# Substitutions in a nanobody against a LysR family regulator

The target was a LysR family transcriptional regulator from Gammaproteobacteria.

Target sequence: MNLTIRQFRAFLAVADLRSFTAASKYLCITQGAVSGLINEMESQMEVSLFDRTSRVVKLSPDGEKFLPAAMRVVEEFQRAENYARDLKEIKKSLVRVVGAPQPIDRKSV

Starting nanobody, numbered sequentially rather than by an antibody scheme: QVQLQESGGGLVQAGGSLRLSCAASGNISSISRTGWYRQAPGKEREFVAAIYDDGDPYYADSVKGRFTISRDNAKNTVYLQMNSLKPEDTAVYYCASLLYPYWGQGTQVTVSS

Modelled complex:
Amino acid sequence: MNLTIRQFRAFLAVADLRSFTAASKYLCITQGAVSGLINEMESQMEVSLFDRTSRVVKLSPDGEKFLPAAMRVVEEFQRAENYARDLKEIKKSLVRVVGAPQPIDRKSV
Amino acid sequence: QVQLQESGGGLVQAGGSLRLSCAASGNISSISRTGWYRQAPGKEREFVAAIYDDGDPYYADSVKGRFTISRDNAKNTVYLQMNSLKPEDTAVYYCASLLYPYWGQGTQVTVSS
């Protein structure tokens, strides 16, 4: 099984917006790419995350059960990206302080 | 950024009722779906109920007919009315949105027999 962060983000966006088109606009990718991400995710999990029996897109029972795990993954990934961004800013601050680094509050990272 | 704050938990006897509140602040225009989730000690967080901005509600099978989710757009608040409470409903309850999936401290619900 090889689930990707792009798949998790597509899953949450489609679940929230109930529209592949709206999710594609939010994610800044094509509707086909969103559909492809969801189809691949469902294929690897061997479950349907969405019920497509009508014109309305909605979560299946398995999709609802999976949501807390998917939300946790996206939350932790975002925290890691924020930390990486803070590392980048620390490097910029060290350069600007002419080689004399100032201590950075570790709790704010 | 959006902030969601849970309240209304407490201790109640089996068969009793509680109403939980999820108050939204900040950039609330970006919230489409607000969900309630719960976590009992030693268990994974699980879905309870959700409501979309058009008022469309969804429920886990374990709470259907007992819990009612609703929203008050004027107060930017989502409510979870919990009736016919059972000891197995004991958990910390959280509200969250899907596009901003940050978990707060939650509100403790304890149902005694």

Nothing here was measured; the structures and the effects on binding are all computed predictions.

## Ser32 to Asp

Changing Ser32 to Asp in the nanobody's CDR1 was predicted to weaken binding. The serine had rested against target Asp16 and hydrogen-bonded to its backbone. The mutant could not be placed reliably on the target, perhaps because it brought one carboxylate up against another.

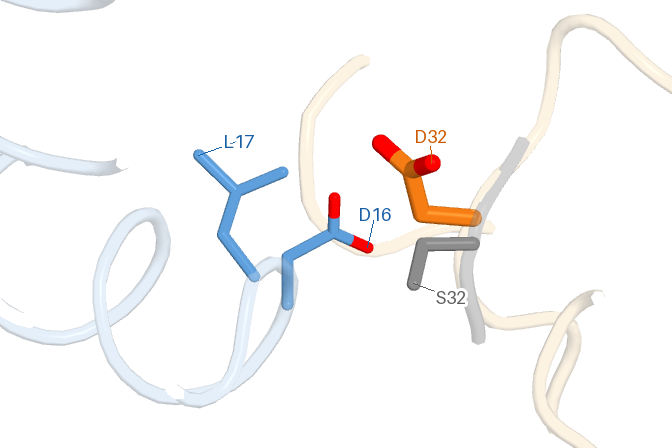
Ser32 to Asp near target Asp16 and Leu17, with the old side chain in gray, the new one in orange and target residues in blue. Only one of the repeated predictions is pictured each time, with dashes for its possible hydrogen bonds; the description keeps to bonds found in a majority of the models.

## Ser32 to Asn

Ser32 to Asn gave a predicted gain, and this mutant became the best design so far. Asn32 still lay against target Asp16 and hydrogen-bonded to it, although nanobody Tyr58 lost contact with target Lys58. A neutral amide, able to donate hydrogen bonds, probably suited this acidic neighbor.

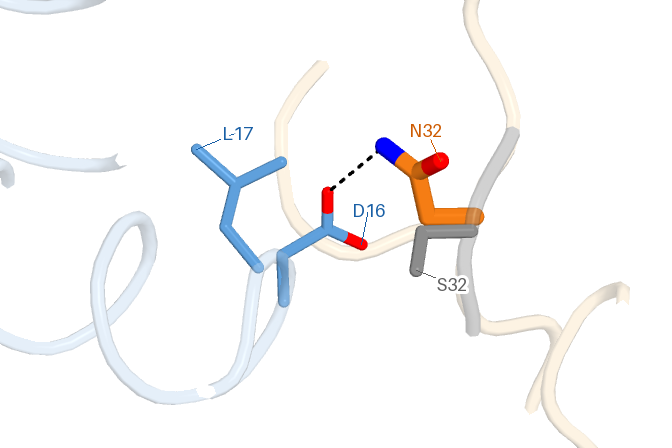
Ser32 to Asn beside target Asp16 and Leu17.

## Pro101 to Ala

With Asn32 carried forward, Pro101 to Ala in CDR3 produced a predicted loss. Alanine touched the same target residues as proline: Met71, Val74 and Glu75. Nearby, nanobody Ala96 replaced Tyr37 against target Met71, and nanobody Trp103 reached target Pro68. These shifts offered no clear explanation, though the proline ring may have helped shape the loop.

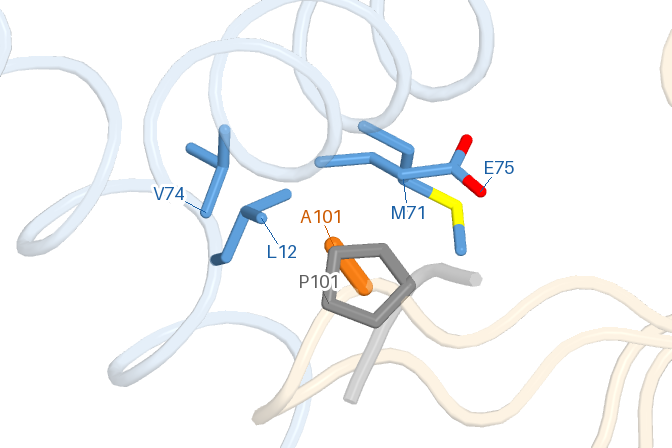
Pro101 to Ala with target Leu12, Met71, Val74 and Glu75.

## Tyr52 to Asp

In CDR2, Tyr52 to Asp was predicted to weaken binding greatly. The tyrosine had hydrogen-bonded to the backbone of target Ala15 while lying against Asp16 and Arg18. No dependable binding mode emerged for the mutant; aspartate was probably too short to do either job.

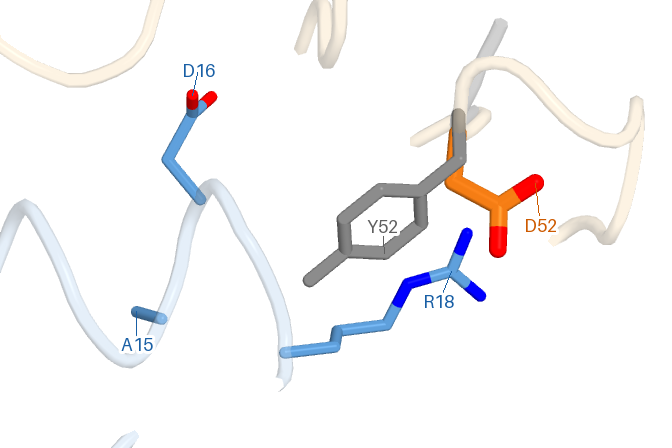
Tyr52 to Asp, overlaid on the earlier design's pose, with target Ala15, Asp16 and Arg18.

## Asp54 to Trp

Replacing Asp54 with Trp, also in CDR2, brought a large predicted loss. Asp54 had formed a salt bridge with target Arg18, and the mutant's position on the target was uncertain. A bulky, neutral indole was presumably a poor substitute for that charge pairing.

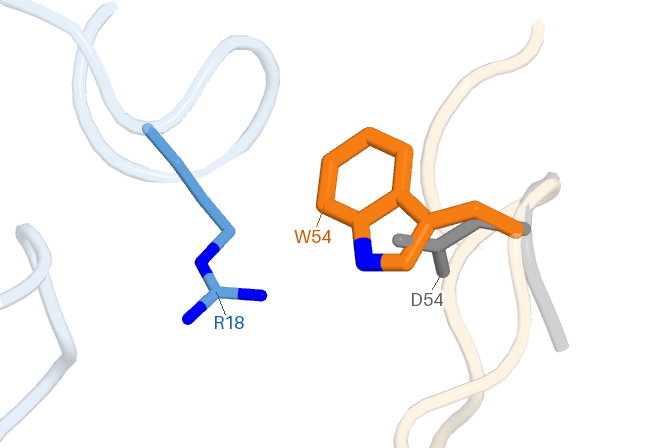
Asp54 to Trp beside target Arg18.

## Tyr52 to Phe

Tyr52 to Phe was predicted to weaken binding sharply, and the complex could not be modelled with confidence. The substitution kept the aromatic ring and removed only the hydroxyl. That suggested that the hydrogen bond to the backbone of target Ala15 mattered, beyond any packing the ring supplied.

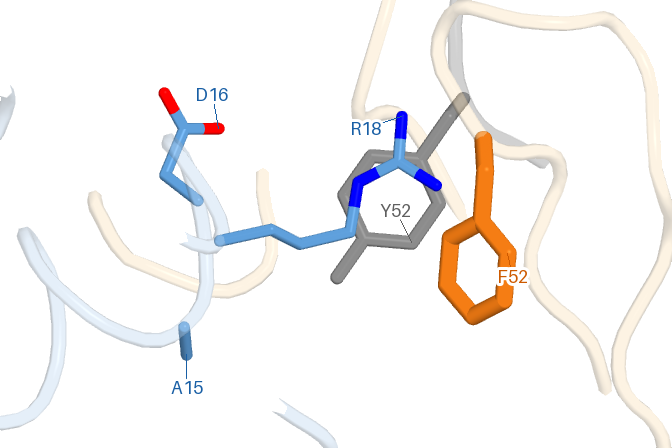
Tyr52 to Phe, superimposed on the earlier design's pose, with target Ala15, Asp16 and Arg18.

## Asp54 to Tyr

The Asp54 to Tyr mutant showed a large predicted loss. Tyrosine lay against target Arg18 and hydrogen-bonded to it, but this apparently could not replace the salt bridge.

The wider interface shifted too. Nanobody Arg33 lost its backbone hydrogen bond to target Asp16, and framework Tyr37 and Phe47 came away from target Pro68 and Glu64, respectively. Framework Glu44 gained a salt bridge to target Arg72, while framework Arg45 paired with target Glu75 but approached the like charge of target Arg79.

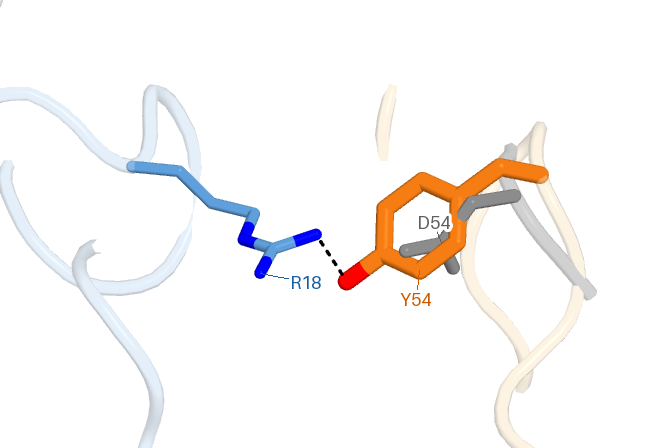
Asp54 to Tyr beside target Arg18, with the earlier nanobody overlaid on the new pose.

## Pro101 to Glu

Substituting Glu for Pro101 was predicted to weaken binding. Glutamate kept the contacts with target Met71 and Val74 and hydrogen-bonded to the backbone of Glu75. However, nanobody Tyr52 no longer packed against target Asp16, nor Trp103 against target Glu75. Losing proline's constraint on the loop may have outweighed the new bond.

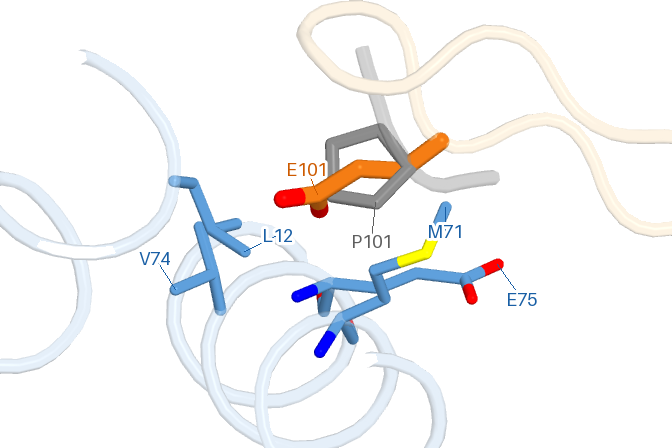
Pro101 to Glu with target Leu12, Met71, Val74 and Glu75.

## Ala96 to Leu

Ala96 to Leu, in CDR3, led to a predicted loss. Alanine had only grazed target Met71, whereas leucine packed against it. The added hydrophobic contact did not help, possibly because there was little room for a larger side chain.

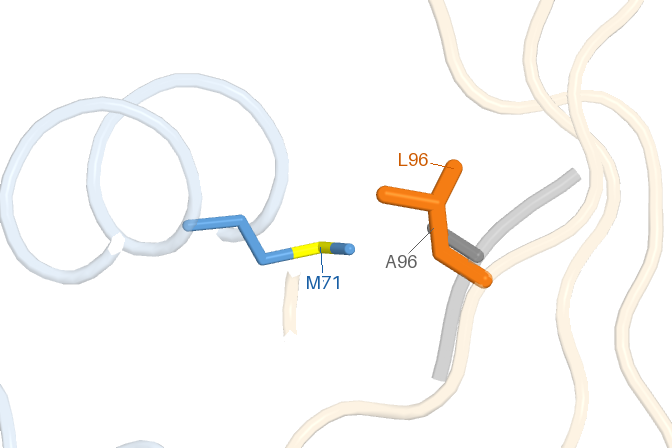
Ala96 to Leu next to target Met71.

## Arg33 to Val

Changing Arg33 to Val in CDR1 was predicted to weaken binding substantially. Arg33 had made a salt bridge with target Glu64 and used its own backbone to hydrogen-bond to target Asp16. Valine made neither interaction and simply rested against Asp16. The contacts did not settle the cause; a side chain branched close to the backbone may have disturbed the loop.

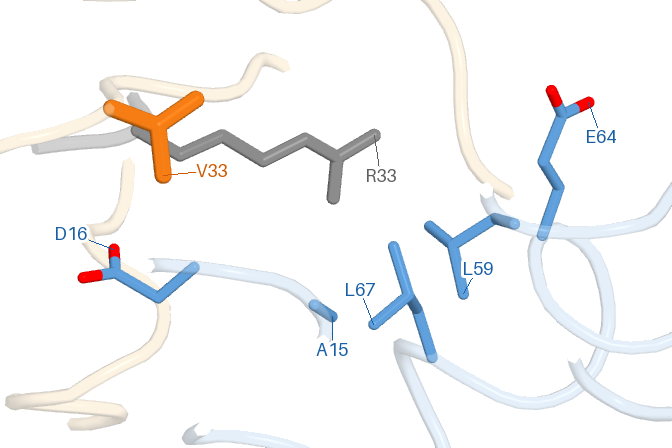
Arg33 to Val with target Ala15, Asp16, Leu59, Glu64 and Leu67.

## Ala96 to Trp

For Ala96 to Trp, the predicted loss was large. The indole reached target Pro68 and Met71, but nanobody Tyr37 and Pro101 both lost contact with that methionine, and Pro101 also left target Val74. Tryptophan seemed to crowd out its neighbors, consistent with the milder penalty for the smaller leucine.

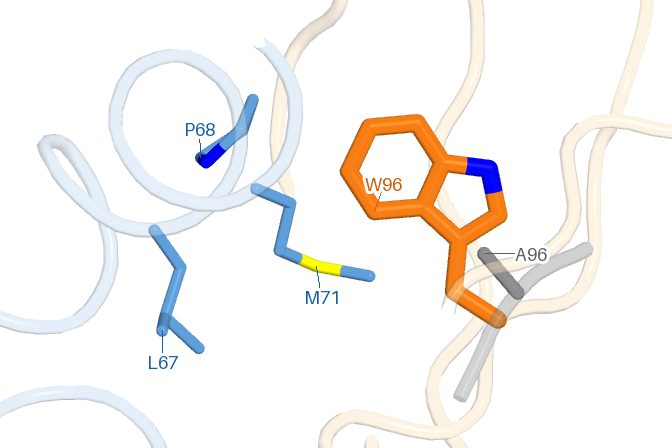
Ala96 to Trp with target Leu67, Pro68 and Met71.

## Pro101 to Phe

Pro101 to Phe was predicted to weaken binding. The phenyl ring reached target Leu12 and stayed against Val74, but gave up proline's contacts with Met71 and Glu75. Small, acidic and aromatic replacements had all fallen short, pointing to proline's particular shape or rigidity.

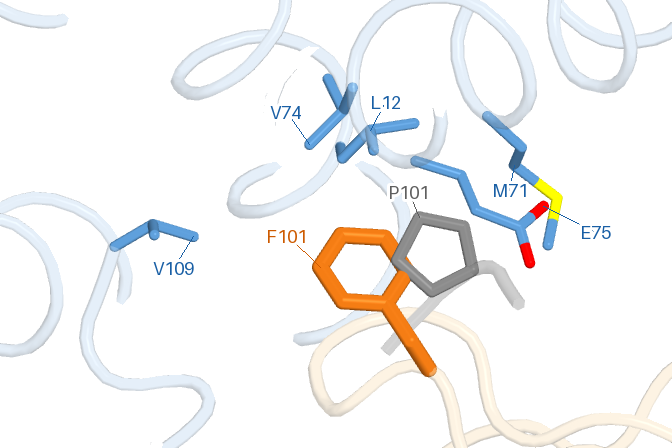
Pro101 to Phe with target Leu12, Met71, Val74, Glu75 and Val109.

## Arg33 to Lys

Exchanging Arg33 for Lys resulted in a large predicted loss. The mutant had no trustworthy placement, so its contacts could not explain the result. Keeping a positive charge where arginine had paired with target Glu64 was evidently not enough.

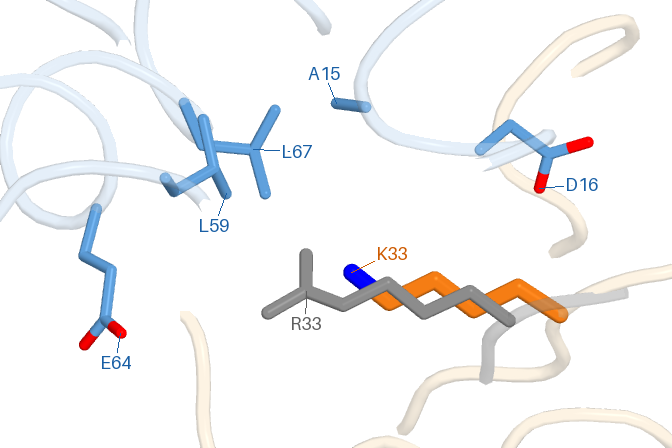
Arg33 to Lys with target Ala15, Asp16, Leu59, Glu64 and Leu67.

## Asn32 to Val

Asn32 to Val was predicted to weaken binding severely. Valine touched target Asp16 and Leu17, but the hydrogen bonds to Asp16 from nanobody residue 32 and the Arg33 backbone disappeared. Nanobody Leu98 and Leu99 gained contacts with target Leu12 and Leu17, respectively, and framework Glu44 paired with target Arg72. These additions apparently could not make up for losing a polar partner for Asp16.

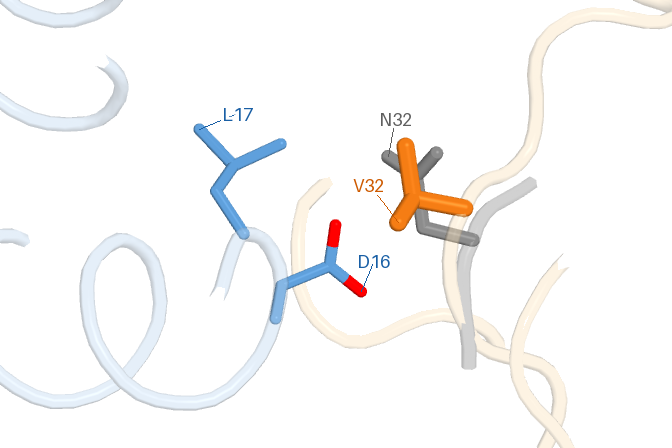
Asn32 to Val beside target Asp16 and Leu17.

## Tyr52 to Ile

Tyr52 to Ile caused a large predicted loss, and the mutant's orientation on the target was left in doubt. Isoleucine had no hydroxyl to offer the backbone of target Ala15 and no flat ring to lay against target Asp16 and Arg18. Taken with the aspartate and phenylalanine mutants, this suggested that the position needed a hydrogen-bond donor with tyrosine's reach.

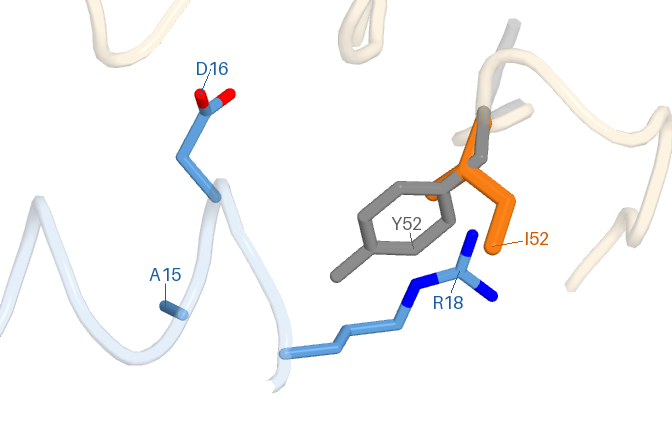
Tyr52 to Ile, overlaid on the earlier design's pose, with target Ala15, Asp16 and Arg18.

## Arg33 to His

Arg33 to His was predicted to strengthen binding, making this mutant the best design so far. Histidine only brushed target Asp16 and Leu67, giving up both the backbone hydrogen bond and the salt bridge to target Glu64. Meanwhile, nanobody Phe47 gained contact with target Leu67, and nanobody Tyr58 settled against target Leu59 and Glu64. The benefit may have been indirect, with the compact ring letting these aromatic residues approach the target.

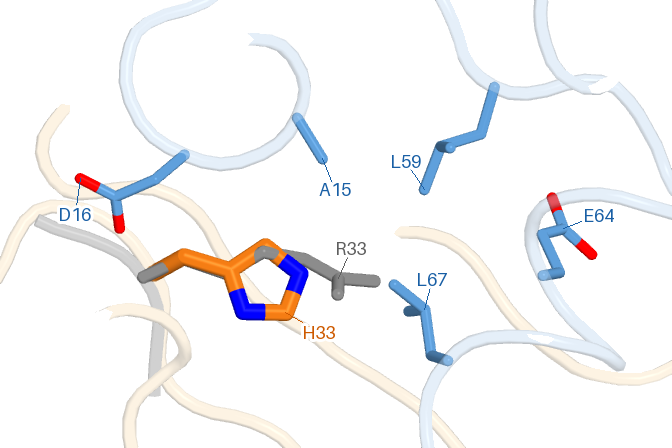
Arg33 to His with target Ala15, Asp16, Leu59, Glu64 and Leu67.

## The final design

The best design overall carried Ser32 to Asn and Arg33 to His, both in CDR1. Together they gave a large predicted gain over the starting nanobody, with a confidently modelled interface.

Final sequence: QVQLQESGGGLVQAGGSLRLSCAASGNISSINHTGWYRQAPGKEREFVAAIYDDGDPYYADSVKGRFTISRDNAKNTVYLQMNSLKPEDTAVYYCASLLYPYWGQGTQVTVSS

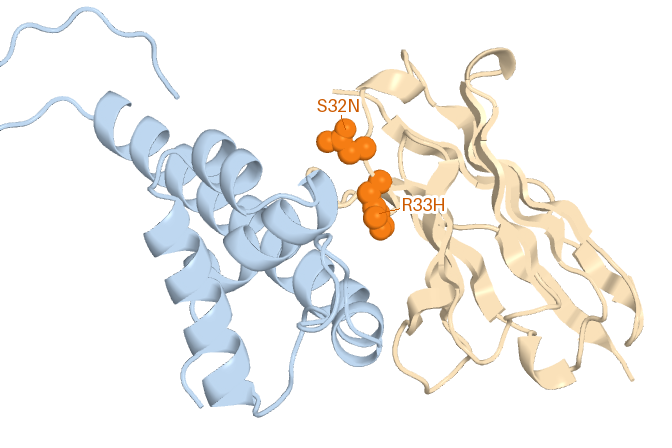
The whole final complex, with the target in pale blue, the nanobody in pale orange and its substituted side chains, Asn32 and His33, as orange spheres.

## What the predictions favored

Around target Ala15, Asp16 and Arg18, the predictions favored specific polar partners. Nanobody position 32 did best with a neutral hydrogen-bonding side chain, asparagine ahead of serine. Position 52 called for tyrosine, hydroxyl included, and position 54 for aspartate, which joined nanobody Asp53 and Asp56 in salt bridges to target Arg18 in the final model. At position 33, histidine was preferred despite making little direct contact.

Around target Leu67, Pro68 and Met71, the modelled interface was largely hydrophobic. Nanobody Tyr37, Phe47, Leu98, Pro101 and Trp103 covered this patch, while Leu99 lay against target Leu12, Ala13, Asp16 and Tyr26. Of these nanobody residues only Pro101 was varied, so the importance of the others was inferred from contacts alone. The predictions favored keeping proline at 101 and a small side chain at 96.

The substitutions to avoid, by these predictions, were an acidic or hydrophobic residue at 32, valine or lysine at 33, loss of the phenol at 52, an aromatic in place of the charge at 54, and extra bulk at 96.